Substitutions in an antibody Fv modelled against an Enterococcus response regulator

Target, a response regulator transcription factor from Enterococcus (possibly one domain of it): MRTEKILVVDDDAAVRRLIWKALQSTGILIYQSESIEKTKDIVSRVTFDLFILDDNLERDSDGYYLVQMIREKYPLVPIIFFSSKKEEEDIIAALEMGVDSYITKPFSLNVFKAQVIASLNRARMIRKQLNV

Starting Fv, with heavy (HC) and light (LC) chains each numbered sequentially: VH: EVQLVQSGAEVKKPGESLKISCKGSGYTFAAFTMHWVRQAPGQRLEWMGSIKAYNGKPAYNQKFKDRFVFSLDTSVSTAYLQISSLKAEDTAVYYCARSNPAPLAYWGQGTTVTVSS VL: DIQMTQSPSSVSASVGDRVTITCSASQGIRGRVNWYQQKPGKAPKLLIYHAKYLQSGVPSRFSGSGSGTDFTLTISSLQPEDFATYYCQYASLSSSTFGGGTKLEIK

The predicted pose of the binder on its target:
């Protein structure tokens, strides 16, 4: 089957490296971006199967701008927020704005990997059912 | 270009039923959520609820969970609003709108419904 | 349910004026506010989403701000075509509430 692709958007290179390491054994292609502008460019040219976004980039809550932009092209692709914000209201707001999962920092590499794989499996089932 | 085109105006009597259509084009209909919004004369916009095109699952504002039914026919990219047992207070313009993912970026032209006793 | 209280209910202003419309939520909503313009006989048009982002094709004289419970739509220099009613909206995937609207009359 086609090699799946994930885009990781976070302005912290150390966080992007940890995510890459956690997913290295999956055989999935991991693309990285540090900014809104680079993300817009990559998304216009590459098709992705899952997005991992920080809710803060250049400004607080810039992750929601990315959710809006991504959802127009990828209405059914999983979006995971990966964030240091742990307040109940932050988590609720993300989920109610169309983020599919919310993972707080710090995190377990094994739990994170399992959550990403589960999200990909669910997305495959939905695409198959919709014939897309 | 995303477009939503609604069925024409309706004039009805109390107790009758009607069904408004909203045909979507320029996007993958089955992948998005359709919303219904009501506006009575001189009044604010009222969110009535939504329906997910990929599974047909509706969500209703509590105010509209009786007599109002959302449905879809994805084979013709069309959403429907059915209103039964019409009342004079159902006189309004009814809009369909598509979200992305929560803001309503695309709207139909509206369907004017007049219910007179 | 989230309630959205919008003020003023109407405003009269001249071309070139700065106009500010406010919207208060009954609880914190983490910026889940959108702003719409509606001209007589027309469907609403999205102006601002997520409290502060300008929708494509909307003039830069429109801006949004606010956090917590209090949100503002600003028109920096009123134009004749800005005569309309403006609505704020709390929106999530599962629910929505509109404010009462602000009718903007020019001159």
């Amino acid at each position: 089957m086609r090699t799946e692709k994930i885009l990781v958007v976070d302005d912290d290179a150390a966080v992007r490296r940890l995510i890459w390491k956690a997913l290295q054994s999956t055989g999935i292609l991991i693309y990285q971006s540090e900014s809104i502008e680079k993300t817009k460019d990559i998304v216009s040219r590459v098709t992705f199967d899952l997005f991992i976004l920080d809710d803060n980039l250049e400004r607080d809550s810039d992750g929601y701008y990315l959710v809006q932009m991504i959802r127009e092209k990828y209405p059914l692709v999983p979006i995971i927020f990966f964030s240091s914000k742990k307040e109940e209201e932050d988590i609720i707001a993300a989920l109610e704005m169309g983020v599919d999962s919310y993972i707080t920092k710090p995190f377990s590499l094994n739990v994170f990997k399992a959550q990403v794989i589960a999200s990909l499996n669910r997305a495959r089932m939905i695409r198959k059912q919709l014939n897309v | 270009e995303v477009q939503l085109v609604q069925s024409g105006a309706e004039v009805k009597k109390p107790g009758e039923s009607l069904k408004i259509s909203c045909k979507g084009s320029g996007y993958t209909f089955a992948a998005f959520t359709m919303h219904w919004v009501r506006q009575a004369p001189g009044q604010r916009l009222e969110w009535m609820g939504s329906i997910k095109a990929y599974n047909g699952k509706p969500a209703y504002n509590q105010k509209f969970k009786d007599r109002f039914v959302f449905s879809l026919d994805t084979s013709v990219s069309t959403a429907y609003l059915q209103i039964s047992s019409l009342k004079a207070e159902d006189t309004a313009v009814y809009y369909c709108a598509r979200s992305n993912p929560a803001p309503l970026a695309y709207w139909g032209q509206g369907t004017t419904v007049t219910v007179s006793s | 349910d989230i309630q959205m209280t919008q003020s003023p209910s109407s405003v009269s202003a001249s071309v070139g004026d700065r106009v500010t419309i406010t919207c208060s939520a009954s609880q914190g909503i983490r910026g889940r506010v959108n702003w719409y313009q509606q001209k007589p006989g027309k469907a609403p048009k999205l102006l601002i989403y997520h409290a502060k982002y300008l929708q494509s094709g909307v003039p830069s004289r429109f801006s949004g701000s606010g956090s917590g419970t209090d949100f503002t739509l600003t028109i920096s220099s009123l134009q004749p075509e800005d005569f309309a009613t403006y609505y704020c909206q709390y929106a999530s995937l599962s629910s929505s509430t509109f404010g009462g609207g602000t009718k903007l009359e020019i001159k």

All structures and outcomes were computed rather than measured, so every statement about binding is a prediction.

1. HC F32Y and LC S92Y were made together in the starting design, where HC Phe32 packed on target Pro75 and LC Ser92 on target Glu96. Predicted affinity decreased greatly, and neither was kept. The complex could not be modelled with confidence, so no new contacts could be assigned. One of the larger side chains may have crowded the interface.

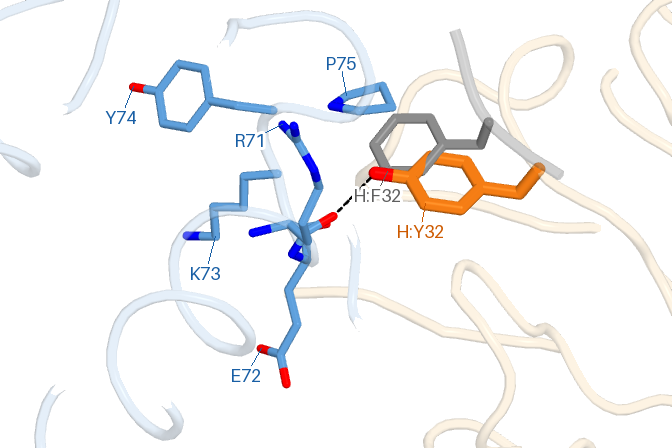
HC F32Y near target Arg71, Glu72 and Pro75, with the old side chain gray, the new one orange and target residues blue. Here and below, any dashes link polar atoms that lie close in one sampled model; a bond that most other predictions lack is treated as absent in the text.

2. HC A31G/Y106K replaced an alanine resting on target Pro75 and Leu76 and a tyrosine that grazed target Glu72. The variant was inferior by the score and was dropped. Gly31 only brushed the two nonpolar residues, Lys106 found no stable partner, and HC Asn100 lost its backbone hydrogen bond to target Gln68 and its packing on Glu72. Either substitution could have loosened the fit.

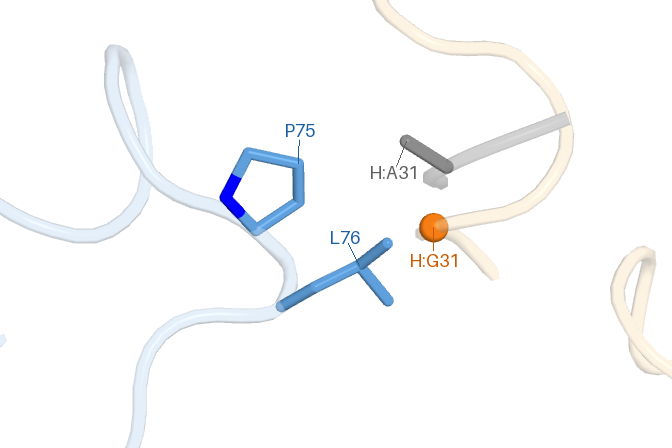
HC A31G beside target Pro75 and Leu76.

3. HC T28A/F32Y was combined with LC A91L. HC Thr28 had no lasting contact, HC Phe32 lay on target Pro75, and LC Ala91 skimmed target Met97. The combination was predicted to bind more weakly and was set aside. Tyr32 retained Pro75 and hydrogen-bonded to the backbone of target Arg71 and Glu72, while Ala28 and Leu91 made no steady contact. These contacts did not explain the decline. Because Tyr32 could be docked here, LC S92Y became the likelier, though unproven, cause of the result in trial 1.

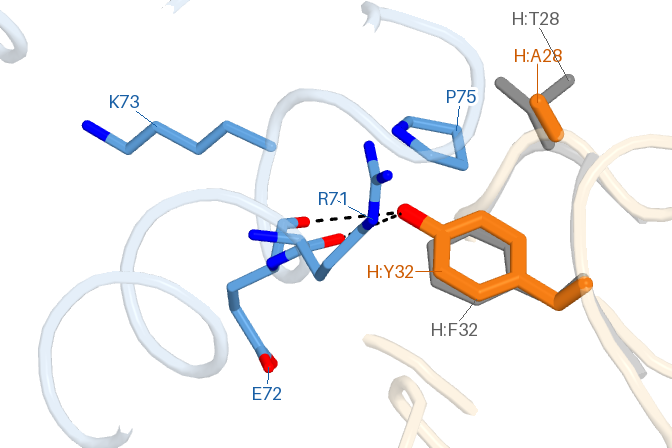
HC T28A/F32Y with target Arg71, Glu72, Lys73 and Pro75.

4. LC Y53F removed the hydroxyl from a CDR-L2 tyrosine that hydrogen-bonded to target Asp62 and packed on target Tyr65. Predicted affinity increased, making this the best design so far. Phe53 kept the Tyr65 packing without the hydrogen bond. LC Lys52 no longer sat close to the like-charged target Arg59, although HC Pro101 lost its packing on target Gln68. The ring was probably the useful part, since a hydrogen bond may not repay the cost of stripping water from its partners.

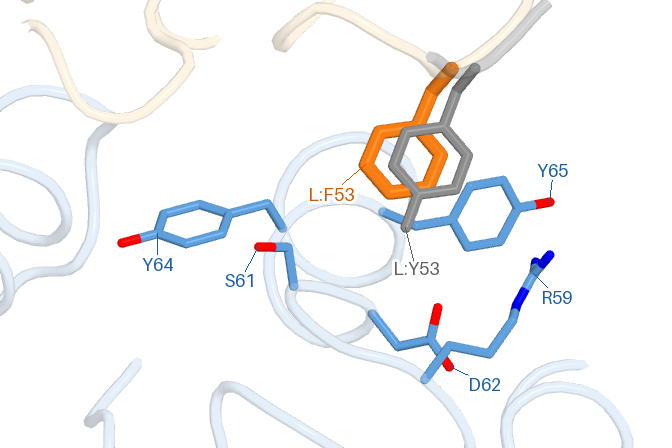
LC Y53F near target Asp62 and Tyr65.

5. LC R30Y replaced a CDR-L1 arginine that formed salt bridges with target Glu89 and Asp90 and packed on Glu89 and Ala93. The variant was far inferior to the best design so far and was discarded. Tyr30 kept only the Glu89 packing, and HC Pro101 and LC Arg32 also lost contacts. A neutral ring presumably could not stand in for a positive charge at this acidic patch.

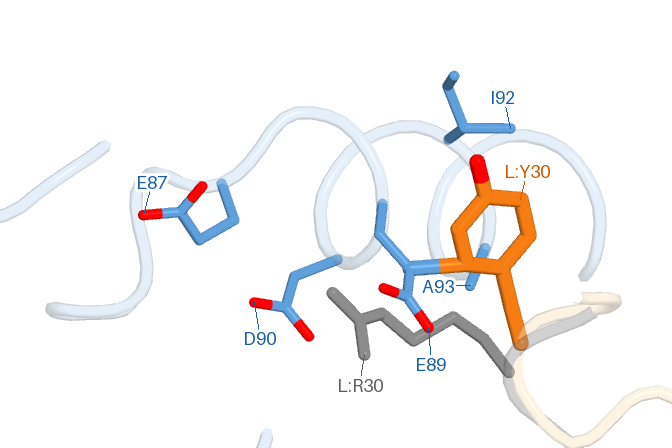
LC R30Y facing target Glu89, Asp90 and Ala93.

6. HC P103I was paired with LC G31I. The CDR-H3 proline made only glancing contact with target Gln68, and the CDR-L1 glycine had no regular partner. The pair was predicted to bind more tightly, and both were carried forward. HC Ile103 packed on Gln68 and LC Ile31 on target Tyr64 and Met97, while HC Pro101 came off Met97. Covering more nonpolar surface probably helped, though the two contributions were not separated.

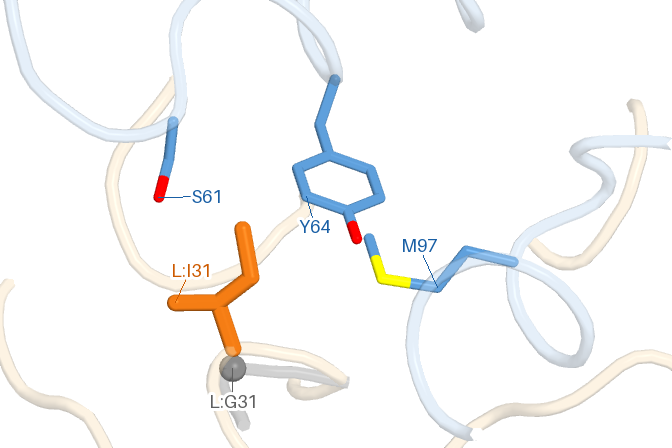
LC G31I with target Ser61, Tyr64 and Met97.

7. LC R32K altered an arginine that by then formed a salt bridge with target Glu89 and packed on target Ala93, Glu96 and Met97. Predicted affinity decreased, so the arginine stayed. Lys32 paired with Glu96 and packed on Met97 but left Glu89 and Ala93, and LC Ser92 lost a hydrogen bond to Glu96. Charge alone appeared insufficient, perhaps because the longer, broader arginine spanned more of this helix.

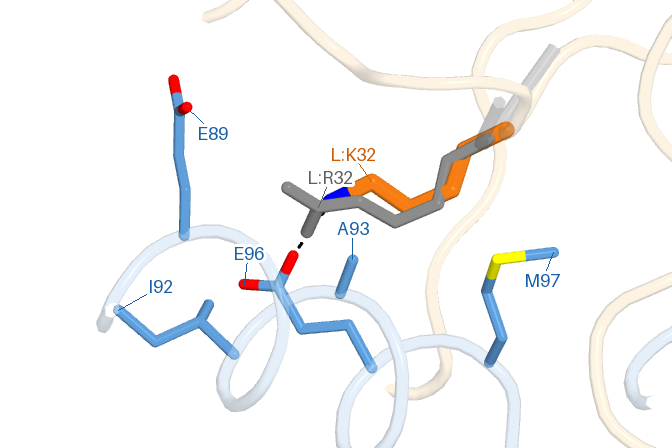
LC R32K with target Glu89, Ala93, Glu96 and Met97.

8. LC I29K/R30S/K52Q changed three residues. Ile29 grazed target Glu89, Arg30 packed on target Glu89 and Ala93 and formed a salt bridge with Asp90, and Lys52 hydrogen-bonded to the backbone of target Asp60. Much weaker binding was predicted, and none was retained. Lys29 packed on Glu89, but Ser30 lost hold of the target and Gln52 only brushed Asp60. The loss of Arg30 was a plausible cause, given trial 5, but was not isolated here.

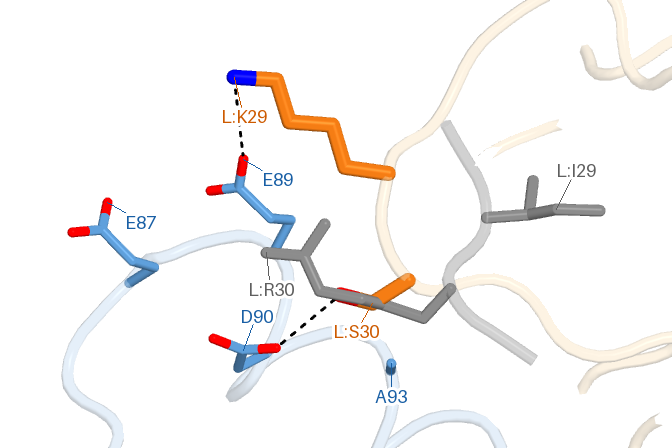
LC I29K/R30S near target Glu87, Glu89, Asp90 and Ala93.

9. HC A31V enlarged the CDR-H1 alanine lying against target Pro75 and Leu76. Predicted affinity was essentially unchanged, and alanine was kept. Val31 packed on the same residues, suggesting that one methyl group already supplied what this patch could use.

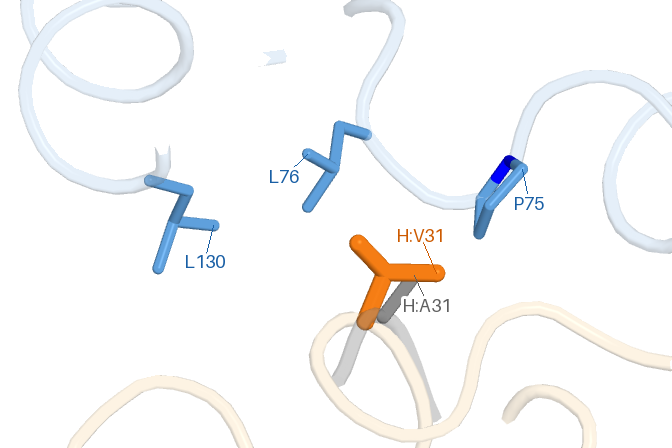
HC A31V with target Pro75, Leu76 and Leu130.

10. HC T28L/Y54L was introduced with LC K52R. HC Thr28 lacked a stable contact, HC Tyr54 packed on target Leu130, and LC Lys52 hydrogen-bonded to the backbone of target Asp60. This variant was superior by the score and became the best design so far. Leu28 reached target Val132, Leu54 stayed on Leu130, and HC Ala30 joined it there. Arg52 kept the backbone bond, added a salt bridge with target Asp62 and packed on target Arg59 despite their like charges. The extra nonpolar packing and the new ion pair may both have contributed.

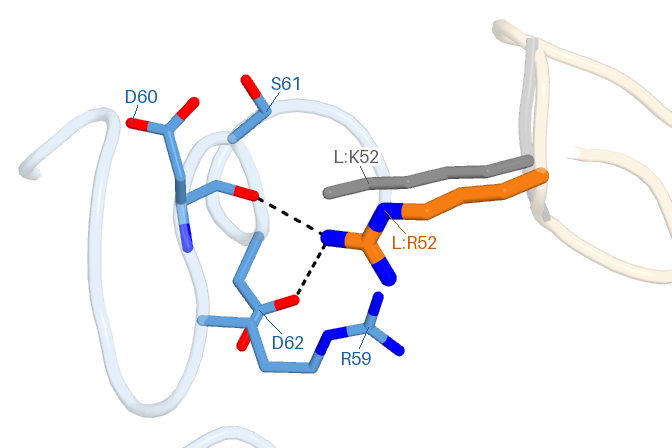
LC K52R with target Arg59, Asp60, Ser61 and Asp62.

11. LC L93F replaced a CDR-L3 leucine that packed on target Glu96 and Gly98 and shared a backbone-to-backbone hydrogen bond with Glu96. The score did not distinguish the two designs, and leucine remained. Phe93 packed on target Leu95 and Glu96 and preserved a backbone hydrogen bond to the latter, while other contacts were both gained and lost. That bond may have mattered more than side-chain shape.

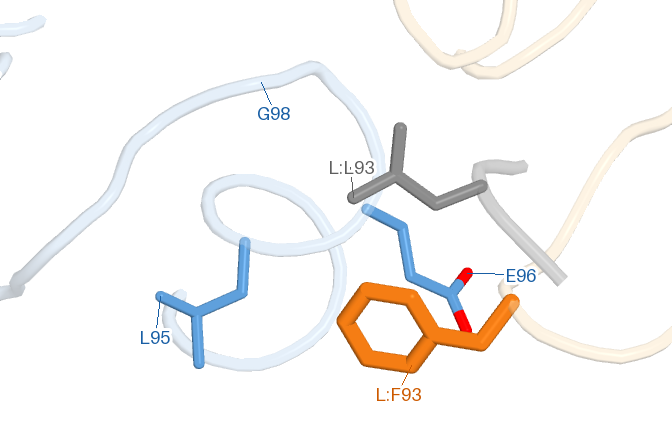
LC L93F beside target Leu95, Glu96 and Gly98.

12. HC L28F/R98F/I103L altered a leucine on target Val132, an arginine with no persistent contact at this stage, and an isoleucine on target Gln68. Predicted affinity decreased, and the set was dropped. Phe28 packed on target Leu130 and Val132 while HC Ala30 lost Leu130, Leu103 stayed on Gln68, and Phe98 did not engage the target. The contacts offered no clear explanation, although replacing Arg98 at the base of CDR-H3 might have unsettled that loop.

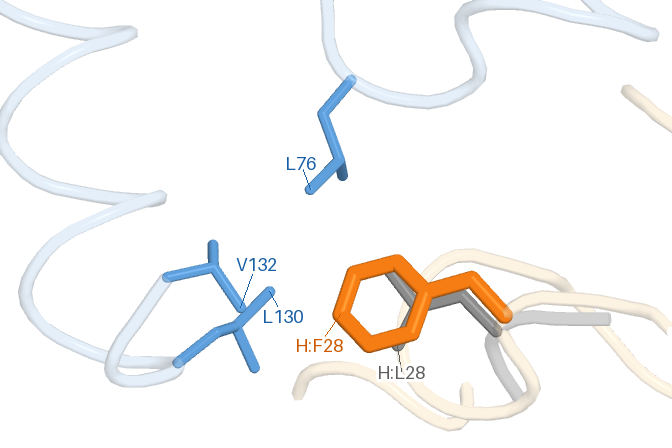
HC L28F with target Leu76, Leu130 and Val132.

13. LC I29Y/H50R replaced an isoleucine at the edge of target Glu89 and a histidine packed on target Tyr64 and Met97. The variant was predicted to bind far more weakly and was not kept. Arg50 retained the histidine's partners, and Tyr29 packed on target Glu89, Asp90 and Ala93 and hydrogen-bonded to Asp90. However, LC Arg30 left Glu89 and Ala93 and came near the like-charged target Lys85, and LC Arg32 lost its Glu89 salt bridge. The tyrosine may have displaced more valuable contacts, though Arg50 could have shared responsibility.

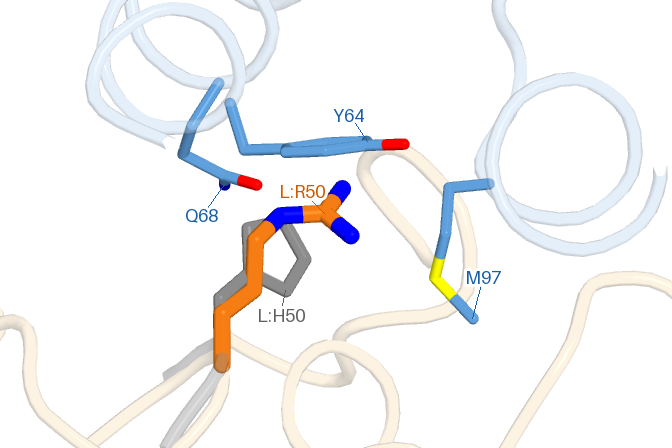
LC H50R with target Tyr64, Gln68 and Met97.

14. HC I103S put a small polar residue in place of the isoleucine packed on target Gln68. Predicted affinity held about level, so isoleucine was retained. Ser103 hydrogen-bonded to Gln68, and HC Asn100 and LC His50 gained hydrogen bonds to the target backbone, while HC Leu28 lost target Val132. Polar contacts apparently compensated for the lost packing.

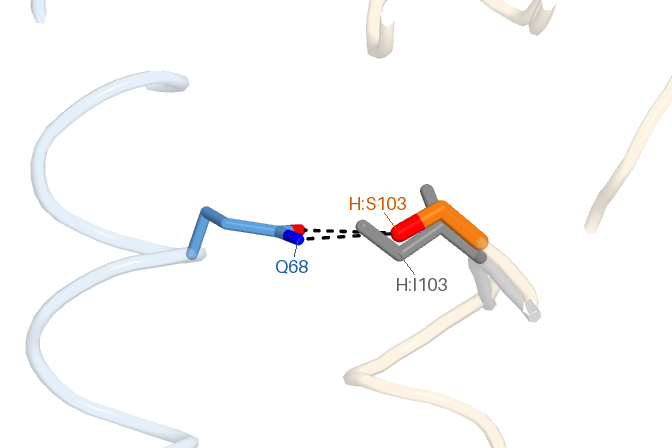
HC I103S next to target Gln68.

15. HC P101I was combined with LC I29S/R30Y. HC Pro101 packed on target Arg71 and Gly98, LC Ile29 grazed target Glu89, and LC Arg30 held target Glu89, Asp90 and Ala93. The result was inferior by the score and was discarded. Ile101 packed on target Met97 and Gly98, Ser29 made only faint contacts, and Tyr30 turned to hydrogen-bond with target Asp60. HC Asn100 lost its backbone bond to target Gln68, and HC Leu28 left target Val132. Giving up the Arg30 salt bridge probably contributed, as may the loss of proline's rigidity in CDR-H3.

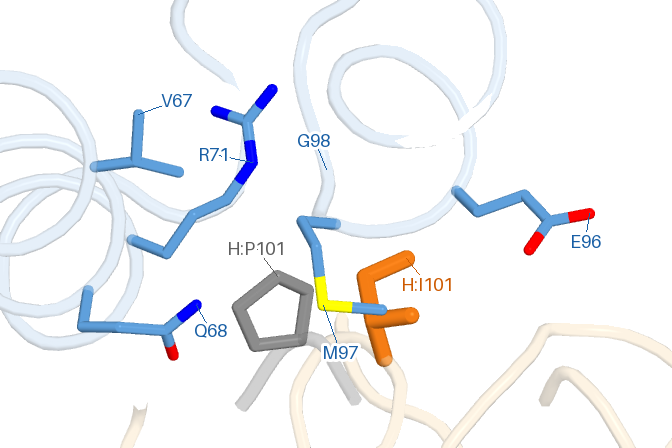
HC P101I with target Gln68, Arg71, Met97 and Gly98.

The best design overall came from trial 10 and carried HC T28L/Y54L/P103I and LC G31I/K52R/Y53F. It was far superior to the starting design by the score, and its interface was modelled with confidence.

Final sequence: VH: EVQLVQSGAEVKKPGESLKISCKGSGYLFAAFTMHWVRQAPGQRLEWMGSIKALNGKPAYNQKFKDRFVFSLDTSVSTAYLQISSLKAEDTAVYYCARSNPAILAYWGQGTTVTVSS VL: DIQMTQSPSSVSASVGDRVTITCSASQGIRIRVNWYQQKPGKAPKLLIYHARFLQSGVPSRFSGSGSGTDFTLTISSLQPEDFATYYCQYASLSSSTFGGGTKLEIK

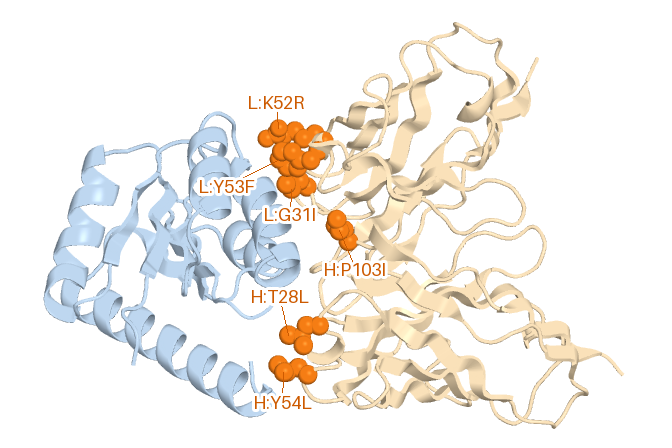
The final complex, with the target pale blue, the binder pale orange and side chains that differ from the start as orange spheres.

The predictions favored arginines at LC 30 and 32, facing target Glu89, Asp90 and Ala93, and a hydroxyl-free ring at LC 53 against target Tyr65. Single substitutions supported these preferences. Evidence from combinations also favored LC Ile31 alongside LC His50 on target Tyr64 and Met97, LC Arg52 at target Asp60 and Asp62, and leucines at HC 28 and 54 on target Val132 and Leu130. HC Phe32 on target Pro75, HC Asn100 on target Gln68, Arg71 and Glu72, and HC Pro101 on target Arg71 and Gly98 also carried the modelled interface.

The models tolerated alanine or valine at HC 31, isoleucine or serine at HC 103, and leucine or phenylalanine at LC 93, whose backbone bonded to target Glu96. They disfavored replacing either CDR-L1 arginine and, less certainly, placing glycine at HC 31 or tyrosine at LC 29 or 92. Added contacts did not raise predicted affinity when they came at the expense of the salt bridges to the target's acidic helix.